# Fitting an antibody to the helical face of an ANTAR domain-containing protein

The surface covered by the antibody Fv was largely helical, with a nonpolar patch, an aspartate and a cluster of arginines. It belonged to an ANTAR domain-containing protein from Hyphomicrobiales. Every structure and every verdict on binding here came from computation, not experiment.

Target sequence: MDYAHTDDGCFDDSALLVMGVAFDDACRSLRHLSRNYQTRELLALRIVGAAIRGERDPIRLCSQATSGLHVANGAELMSA

Starting design: VH: QVQLKESGPGLVAPSQSLSITCTVSGFSILLYGINWVRQPPGKGLEWLGMIKFFDNTLYNSALKSRLSISKDNSKSQVFLKMNSLHTDDTARYYCARGDNESIDYWGQGTTLTVSS VL: DIQMTQSPASLSASVGETVTITCRASGNVYIYLAWYQQKQGKSPQLLVYYASELADGVPSRFSGSGSGTQYSLKINSLQPEDFGSYYCQHLYGSQLTFGGGTKLEIK

Here is the predicted structure of the unmutated complex.
Amino acid sequence: MDYAHTDDGCFDDSALLVMGVAFDDACRSLRHLSRNYQTRELLALRIVGAAIRGERDPIRLCSQATSGLHVANGAELMSA
Amino acid sequence: QVQLKESGPGLVAPSQSLSITCTVSGFSILLYGINWVRQPPGKGLEWLGMIKFFDNTLYNSALKSRLSISKDNSKSQVFLKMNSLHTDDTARYYCARGDNESIDYWGQGTTLTVSS
Amino acid sequence: DIQMTQSPASLSASVGETVTITCRASGNVYIYLAWYQQKQGKSPQLLVYYASELADGVPSRFSGSGSGTQYSLKINSLQPEDFGSYYCQHLYGSQLTFGGGTKLEIK
């Protein structure tokens, strides 16, 4: 499955904006896990998939992207 | 292997425009952000802006009116444009891979001199 | 926009000494703070991210600490290769601002 070929040709600018916000928030919530190339690829494909299905809320996009991945990172964000 | 290399004009006259190209290899600019950072001779680092996933772009607010960052995913290239150059824009310009945690790989930089 | 105040601007020290460089942010950066080393004529290199995590290959004599608005880089037992310039950067919000830098020179 090739998740790396997300492209912005199918989405308008407002969709791309919220998808980018969701990607950024997902990476921040996962911290060091987001350094992994395969993790980034998974996040991107999950966001694109949800956006194709019509999702435009960046909070829900981020939540769907990080589903099942959060457990290790939550405590560190609270300590900042 | 992650690599970034800047290519620019070297010397530009005041009031003209700058265009610098960052060519990358070893990673996808679809999945990683690219920052532009400059360093005037003998001075510190100044963050200029970043282009990220889905072409989301941030700019240094003090320079925003003069800056444009764009990319060509198919060529693995990121572009910096800066208008209305002054002699104070003389600096070494770096492109660097960065995410929301750090800037972890830097190019060697390219020198821009703005002189009459 | 969050400003970064880095101190001292310059510092002289001998091999074997321990030094501390500080960065103060004008607002909370929530440990989204990195430290970089730049040797004369070279590109910067990442030392520390997330305020306290060492980048790969960085000697354990480097350590970062802090939270909120106050952050520090400590270098124990200085080595000849540690002399150069050091910069902090916050990566919180929409302005990813560097500190003014610290030049670390041999005494």

Numbering is sequential along each chain and follows no antibody scheme. Binder residues are marked VH or VL, and unmarked residues belong to the target. Each mutant was built from and compared with the incumbent, the best design so far.

## 1. VH 54 and VL 28

This mutant had tryptophan in place of VH Phe54, which lay against Leu16, Met19, Gly20, Ile47 and Val48, and leucine in place of the noncontacting VL Asn28. The pair was predicted to be tolerated, and the starting design remained the incumbent. The indole additionally reached Thr6, Phe23 and Ala44 and hydrogen-bonded to the Tyr3 backbone, but wider coverage brought no evident benefit.

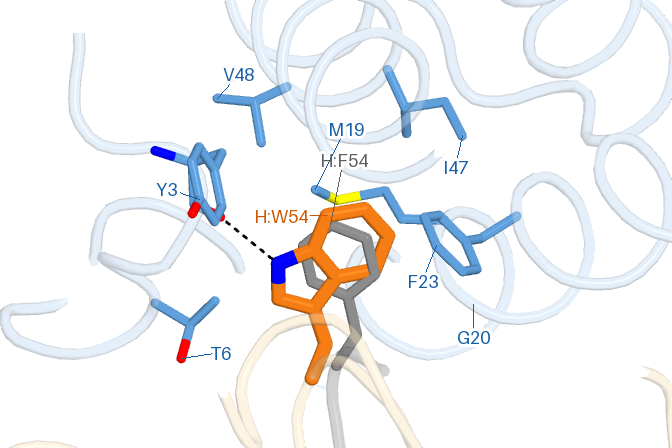
Tryptophan in place of VH Phe54 near Tyr3, Met19 and Phe23, with the old side chain gray, the new orange and target residues blue. Each close-up shows one of several predicted models, with close polar atoms joined by dashes; only those that persist from model to model count as bonds in the text.

## 2. VH 104 and VL 30 and 31

Asparagine in place of VH Asp104 altered a salt-bridge partner of Arg35. It came with phenylalanine in place of the noncontacting VL Tyr30 and proline in place of VL Ile31, which grazed Arg31. Predicted binding was essentially unchanged. VH Asn104 only brushed Arg35, suggesting that the bridge was dispensable.

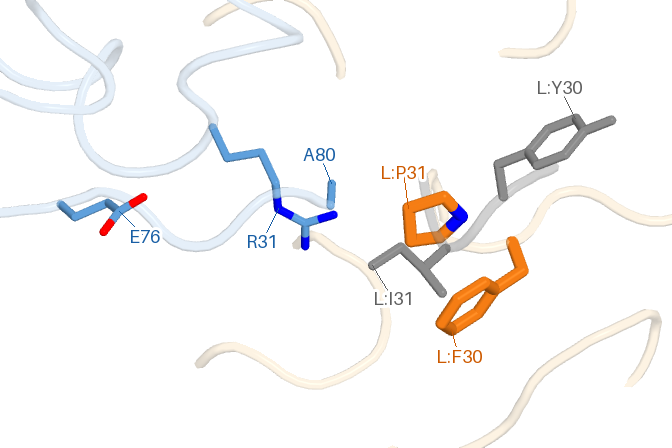
The edits to VL Pro31 and VL Phe30, with Arg31, Glu76 and Ala80.

## 3. VH 28, 53 and 54

Alanine stood in place of VH Ser28, which skimmed Tyr37; tyrosine in place of VH Phe53, which met Phe23 and Ala44; and lysine in place of VH Phe54 on the nonpolar patch. The modelled interaction got weaker. VH Ala28 leaned on Tyr37, VH Tyr53 exchanged Ala44 for Ala4, and VH Lys54 retained only Leu16. Polar groups probably suited this hydrophobic surface poorly.

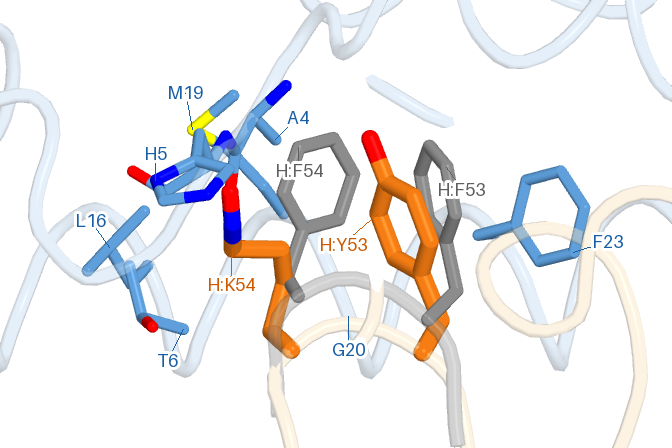
The edits to VH Lys54 and VH Tyr53, with Ala4, Leu16 and Phe23.

## 4. VH 30, 52 and 54

The edits put methionine in place of VH Leu30, which grazed Ala4; histidine in place of VH Lys52, salt-bridged to Asp24; and tyrosine in place of the patch-covering VH Phe54. Together they were predicted to impair binding. Methionine made no lasting contact, histidine offered Asp24 only a hydrogen bond, and tyrosine lost Gly20 and Ile47. The missing charge or the added hydroxyl may have been responsible.

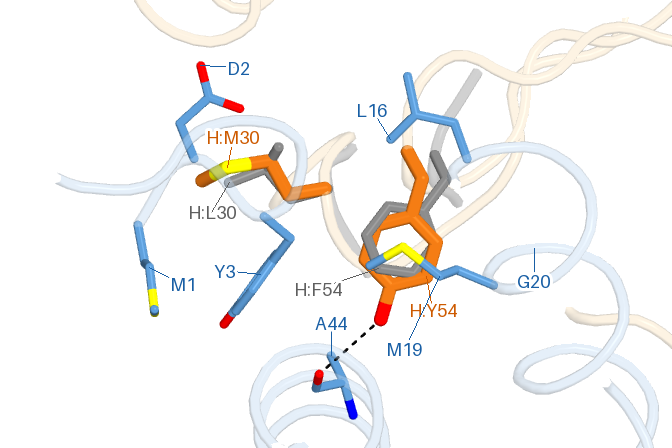
The edits to VH Tyr54 and VH Met30, with Tyr3, Leu16 and Met19.

## 5. VH 31, 52 and 101

Phenylalanine went in place of VH Leu31, which nestled against Tyr37, Arg40 and Glu41. Isoleucine went in place of VH Lys52, the partner of Asp24, and serine in place of VH Glu101, which skirted Arg31, Ser34 and Arg35. The combination was predicted to be severely damaging. No reliable binding geometry emerged, so contacts could not explain the loss.

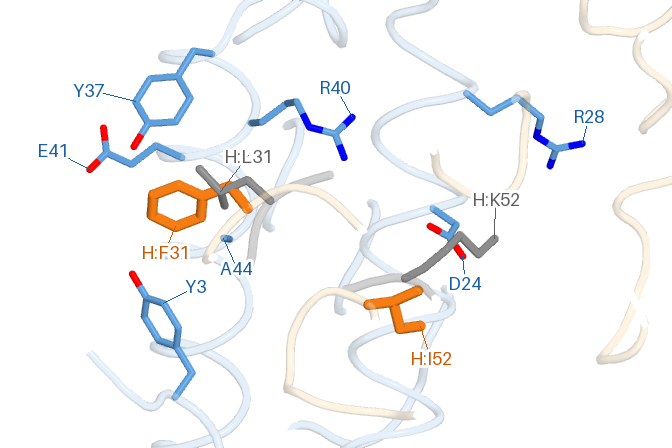
The edits to VH Phe31 and VH Ile52, with Asp24, Tyr37 and Arg40.

## 6. VH 31 and 100

Valine in place of VH Leu31, beside Tyr37, Arg40 and Glu41, accompanied aspartate in place of VH Asn100, which rested on Arg28. This mutant was predicted to bind more weakly. The shorter valine lost Glu41, while the aspartate bridged to Arg28 but approached Asp24. Reduced packing and charge repulsion were both plausible causes.

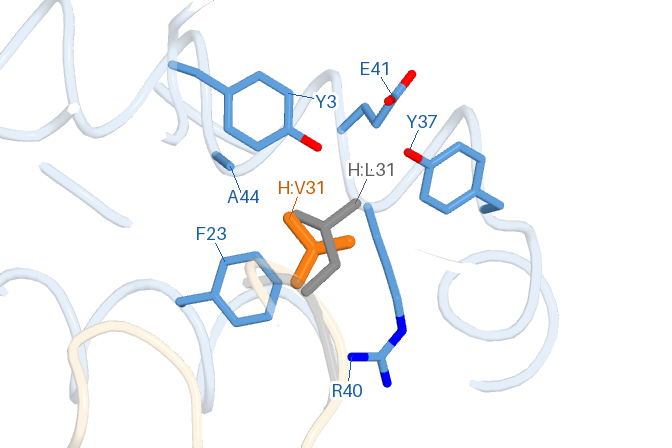
Valine in place of VH Leu31, with Tyr37, Arg40 and Glu41.

## 7. VH 31 and 104 and VL 32

Here glutamine stood in place of VH Leu31 beside Tyr37, tyrosine in place of VH Asp104 opposite Arg35, and leucine in place of VL Tyr32, which brushed Arg28. The modelled interaction got far weaker, and the Fv could not be placed with confidence. Suspicion again fell on losing VH Leu31, although that edit was not isolated.

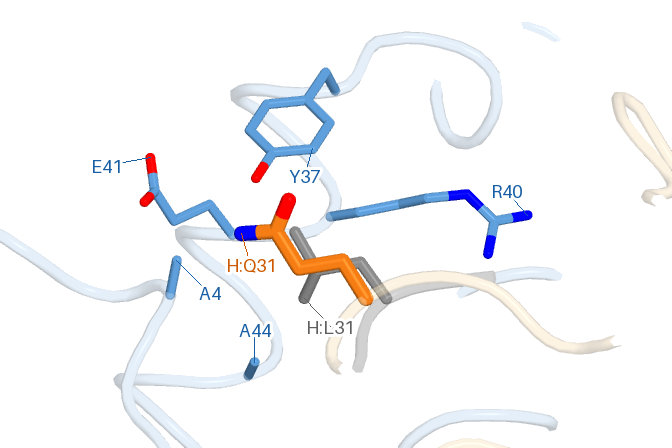
Glutamine in place of VH Leu31, overlaid on the incumbent's pose, with Tyr37, Arg40 and Glu41.

## 8. VL 30 and 52

Arginine in place of VL Tyr30 and aspartate in place of VL Ser52 changed two residues lacking stable target contact. Predicted binding held steady. Neither newcomer engaged the target, which probably explained the indifference.

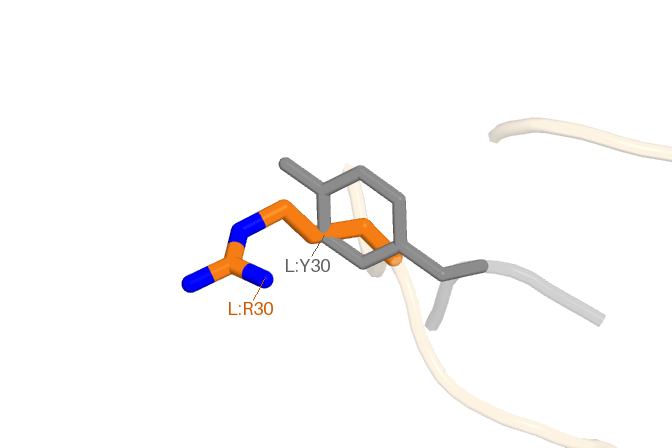
Arginine in place of VL Tyr30, with the incumbent overlaid on the mutant's pose and no target residue near enough to draw.

## 9. VH 99 and VL 30 and 49

This mutant carried alanine in place of VH Asp99, salt-bridged to Arg40; asparagine in place of the noncontacting VL Tyr30; and serine in place of framework VL Tyr49, which lay against Arg35. The set was predicted to be tolerated. Salt bridges from VH 99 and VH 104 disappeared, but new hydrogen bonds perhaps compensated, including VL Ser49 to Arg35 and VH Asn100 to Ser34.

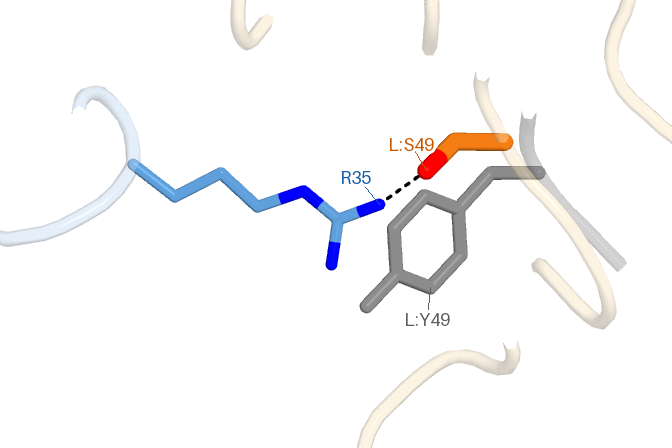
Serine in place of VL Tyr49, with Arg35.

## 10. VH 56 and 101

Phenylalanine went in place of VH Asn56, which touched Leu17 and hydrogen-bonded to the Leu16 backbone, and glutamine in place of VH Glu101, loosely beside Arg31, Ser34 and Arg35. Weaker binding was predicted. Glutamine bonded to Ser34, while the ring kept Leu17 but could not supply the backbone hydrogen bond, a possibly costly loss.

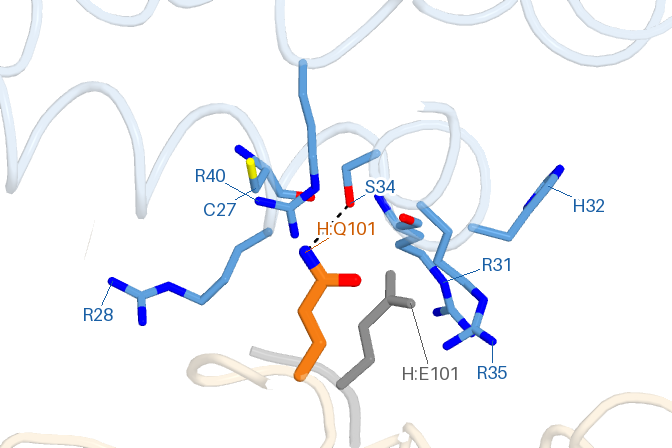
Glutamine in place of VH Glu101, with Arg31, Ser34 and Arg35.

## 11. VH 54 and VL 30 and 49

Tryptophan returned in place of VH Phe54 on the nonpolar patch, with valine in place of the noncontacting VL Tyr30 and lysine in place of VL Tyr49 beside Arg35. The modelled interaction stayed about the same. Tryptophan again bonded to the Tyr3 backbone. Lysine brought like charge near Arg35, perhaps offset as that arginine switched its salt bridge from VH Asp104 to VL Glu53.

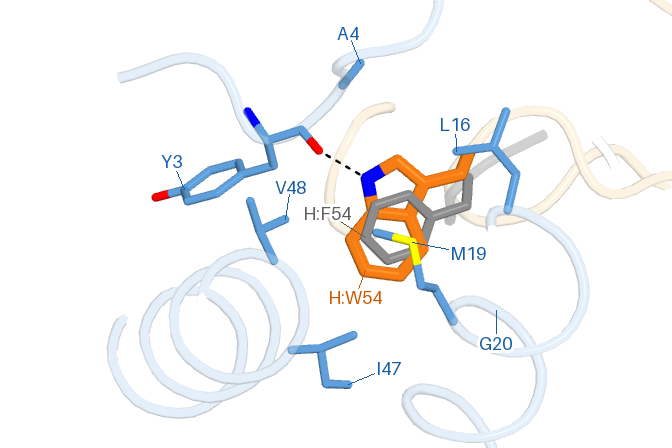
Tryptophan in place of VH Phe54, with Tyr3, Leu16 and Met19.

## 12. VH 28, 30 and 54

Glycine in place of VH Ser28 and histidine in place of VH Leu30 altered glancing contacts with Tyr37 and Ala4, respectively, alongside tyrosine in place of VH Phe54 on the patch. These edits were predicted to be damaging. Glycine and histidine merely skimmed Tyr37, and tyrosine lost Ile47 and Val48, again consistent with an unwelcome hydroxyl.

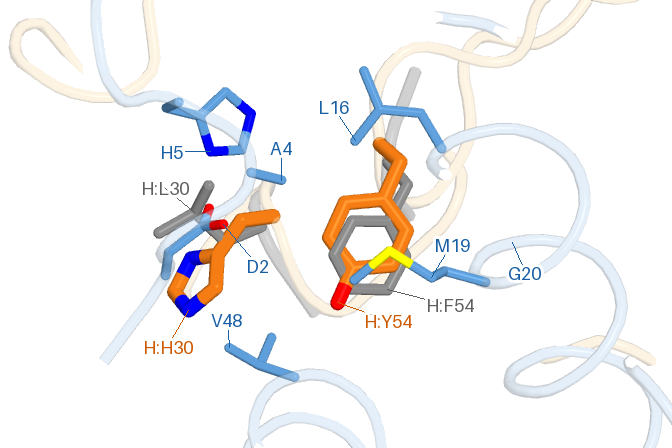
The edits to VH Tyr54 and VH His30, with Ala4, Leu16 and Met19.

## 13. VH 30 and 56 and VL 30

The edits were isoleucine in place of VH Leu30, which grazed Ala4; arginine in place of VH Asn56, which engaged Leu16 and Leu17; and lysine in place of the noncontacting VL Tyr30. The mutant was predicted to bind more tightly and became the incumbent. VH Arg56 hydrogen-bonded to the Gly20 backbone and formed a salt bridge with Asp24. VH Ile30 met Tyr3, while VL Lys30 stayed unengaged. Added charge pairing at Asp24 seemed a likely contributor, though it was not tested alone.

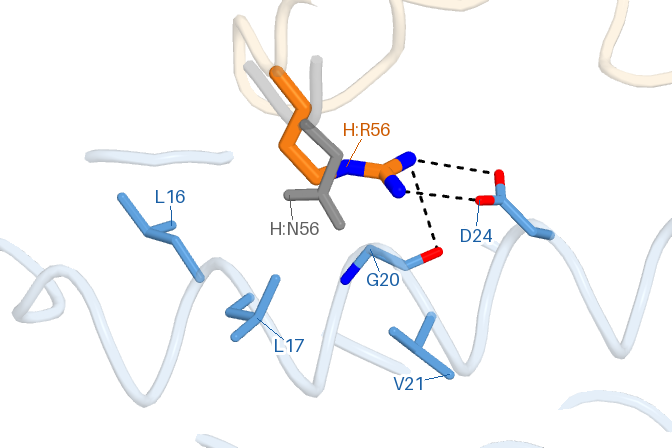
Arginine in place of VH Asn56, with Leu17, Gly20 and Asp24.

## 14. VH 54 and 100

Alanine went in place of VH Phe54, now against Tyr3, Ala4, Leu16, Met19 and Gly20, and glutamine in place of VH Asn100, now hydrogen-bonded to Asp24. The pair was predicted to be advantageous and was carried forward. Alanine kept only Leu16, but VH Phe53 took up Met19. Glutamine preserved the Asp24 bond and reached Cys27. Its extra length may have helped while the neighbouring VH Phe53 partly replaced the missing ring.

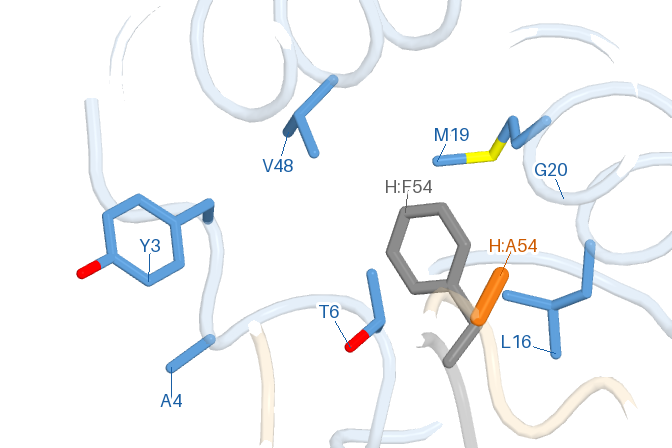
Alanine in place of VH Phe54, with Leu16, Met19 and Gly20.

## 15. VH 30 and 33 and VL 96

Tryptophan stood in place of VH Ile30, which touched Tyr3 and Ala4. At two noncontacting sites, proline stood in place of VH Gly33 and histidine in place of VL Leu96. The modelled interaction got stronger, and all three edits were kept. The indole spanned Ala4, His5, Ala44 and Leu45, whereas proline grazed Arg40 and histidine made no stable contact. Broader nonpolar packing, perhaps with a stiffer loop, may have outweighed the salt bridges lost from VH Asp99 to Arg40 and VH Glu101 to Arg35.

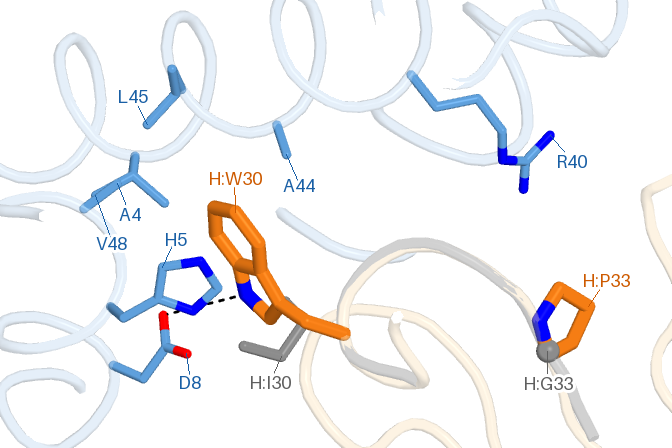
The edits to VH Trp30 and VH Pro33, with Ala4, His5, Arg40, Ala44 and Leu45.

## What the predictions favored

Mutant 15, which also carried the surviving edits of mutants 13 and 14, was the best overall and was predicted to bind far more tightly than the starting design.

Final design: VH: QVQLKESGPGLVAPSQSLSITCTVSGFSIWLYPINWVRQPPGKGLEWLGMIKFADRTLYNSALKSRLSISKDNSKSQVFLKMNSLHTDDTARYYCARGDQESIDYWGQGTTLTVSS VL: DIQMTQSPASLSASVGETVTITCRASGNVKIYLAWYQQKQGKSPQLLVYYASELADGVPSRFSGSGSGTQYSLKINSLQPEDFGSYYCQHLYGSQHTFGGGTKLEIK

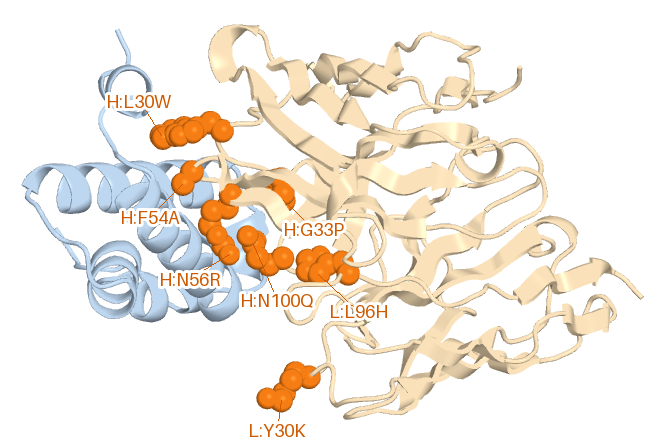
The final complex, with the target pale blue, the binder pale orange and side chains differing from the start as orange spheres.

The predictions favored an interface carried mainly by VH, although grouped edits left individual credit uncertain. Hydrophobic side chains covered the helices: tryptophan at VH 30 against Ala44 and Leu45, leucine at VH 31 against Tyr37, Arg40 and Glu41, and phenylalanine at VH 53 against Met19 and Phe23. Asp24 was best served by positive charges at VH 52 and VH 56 and a neutral amide at VH 100. The arginine cluster was met by VH Asp99, VH Glu101 and tyrosines at VH 32 and VL 32, 49 and 50, though several contacts there appeared exchangeable.

Bulk at VH 54 was not essential in the later designs, but mutants with lysine or tyrosine there fared worse. The predictions also argued against replacing VH Leu31 or VH Lys52, removing hydrogen-bonding capacity at VH 56, and bringing negative charge close to Asp24.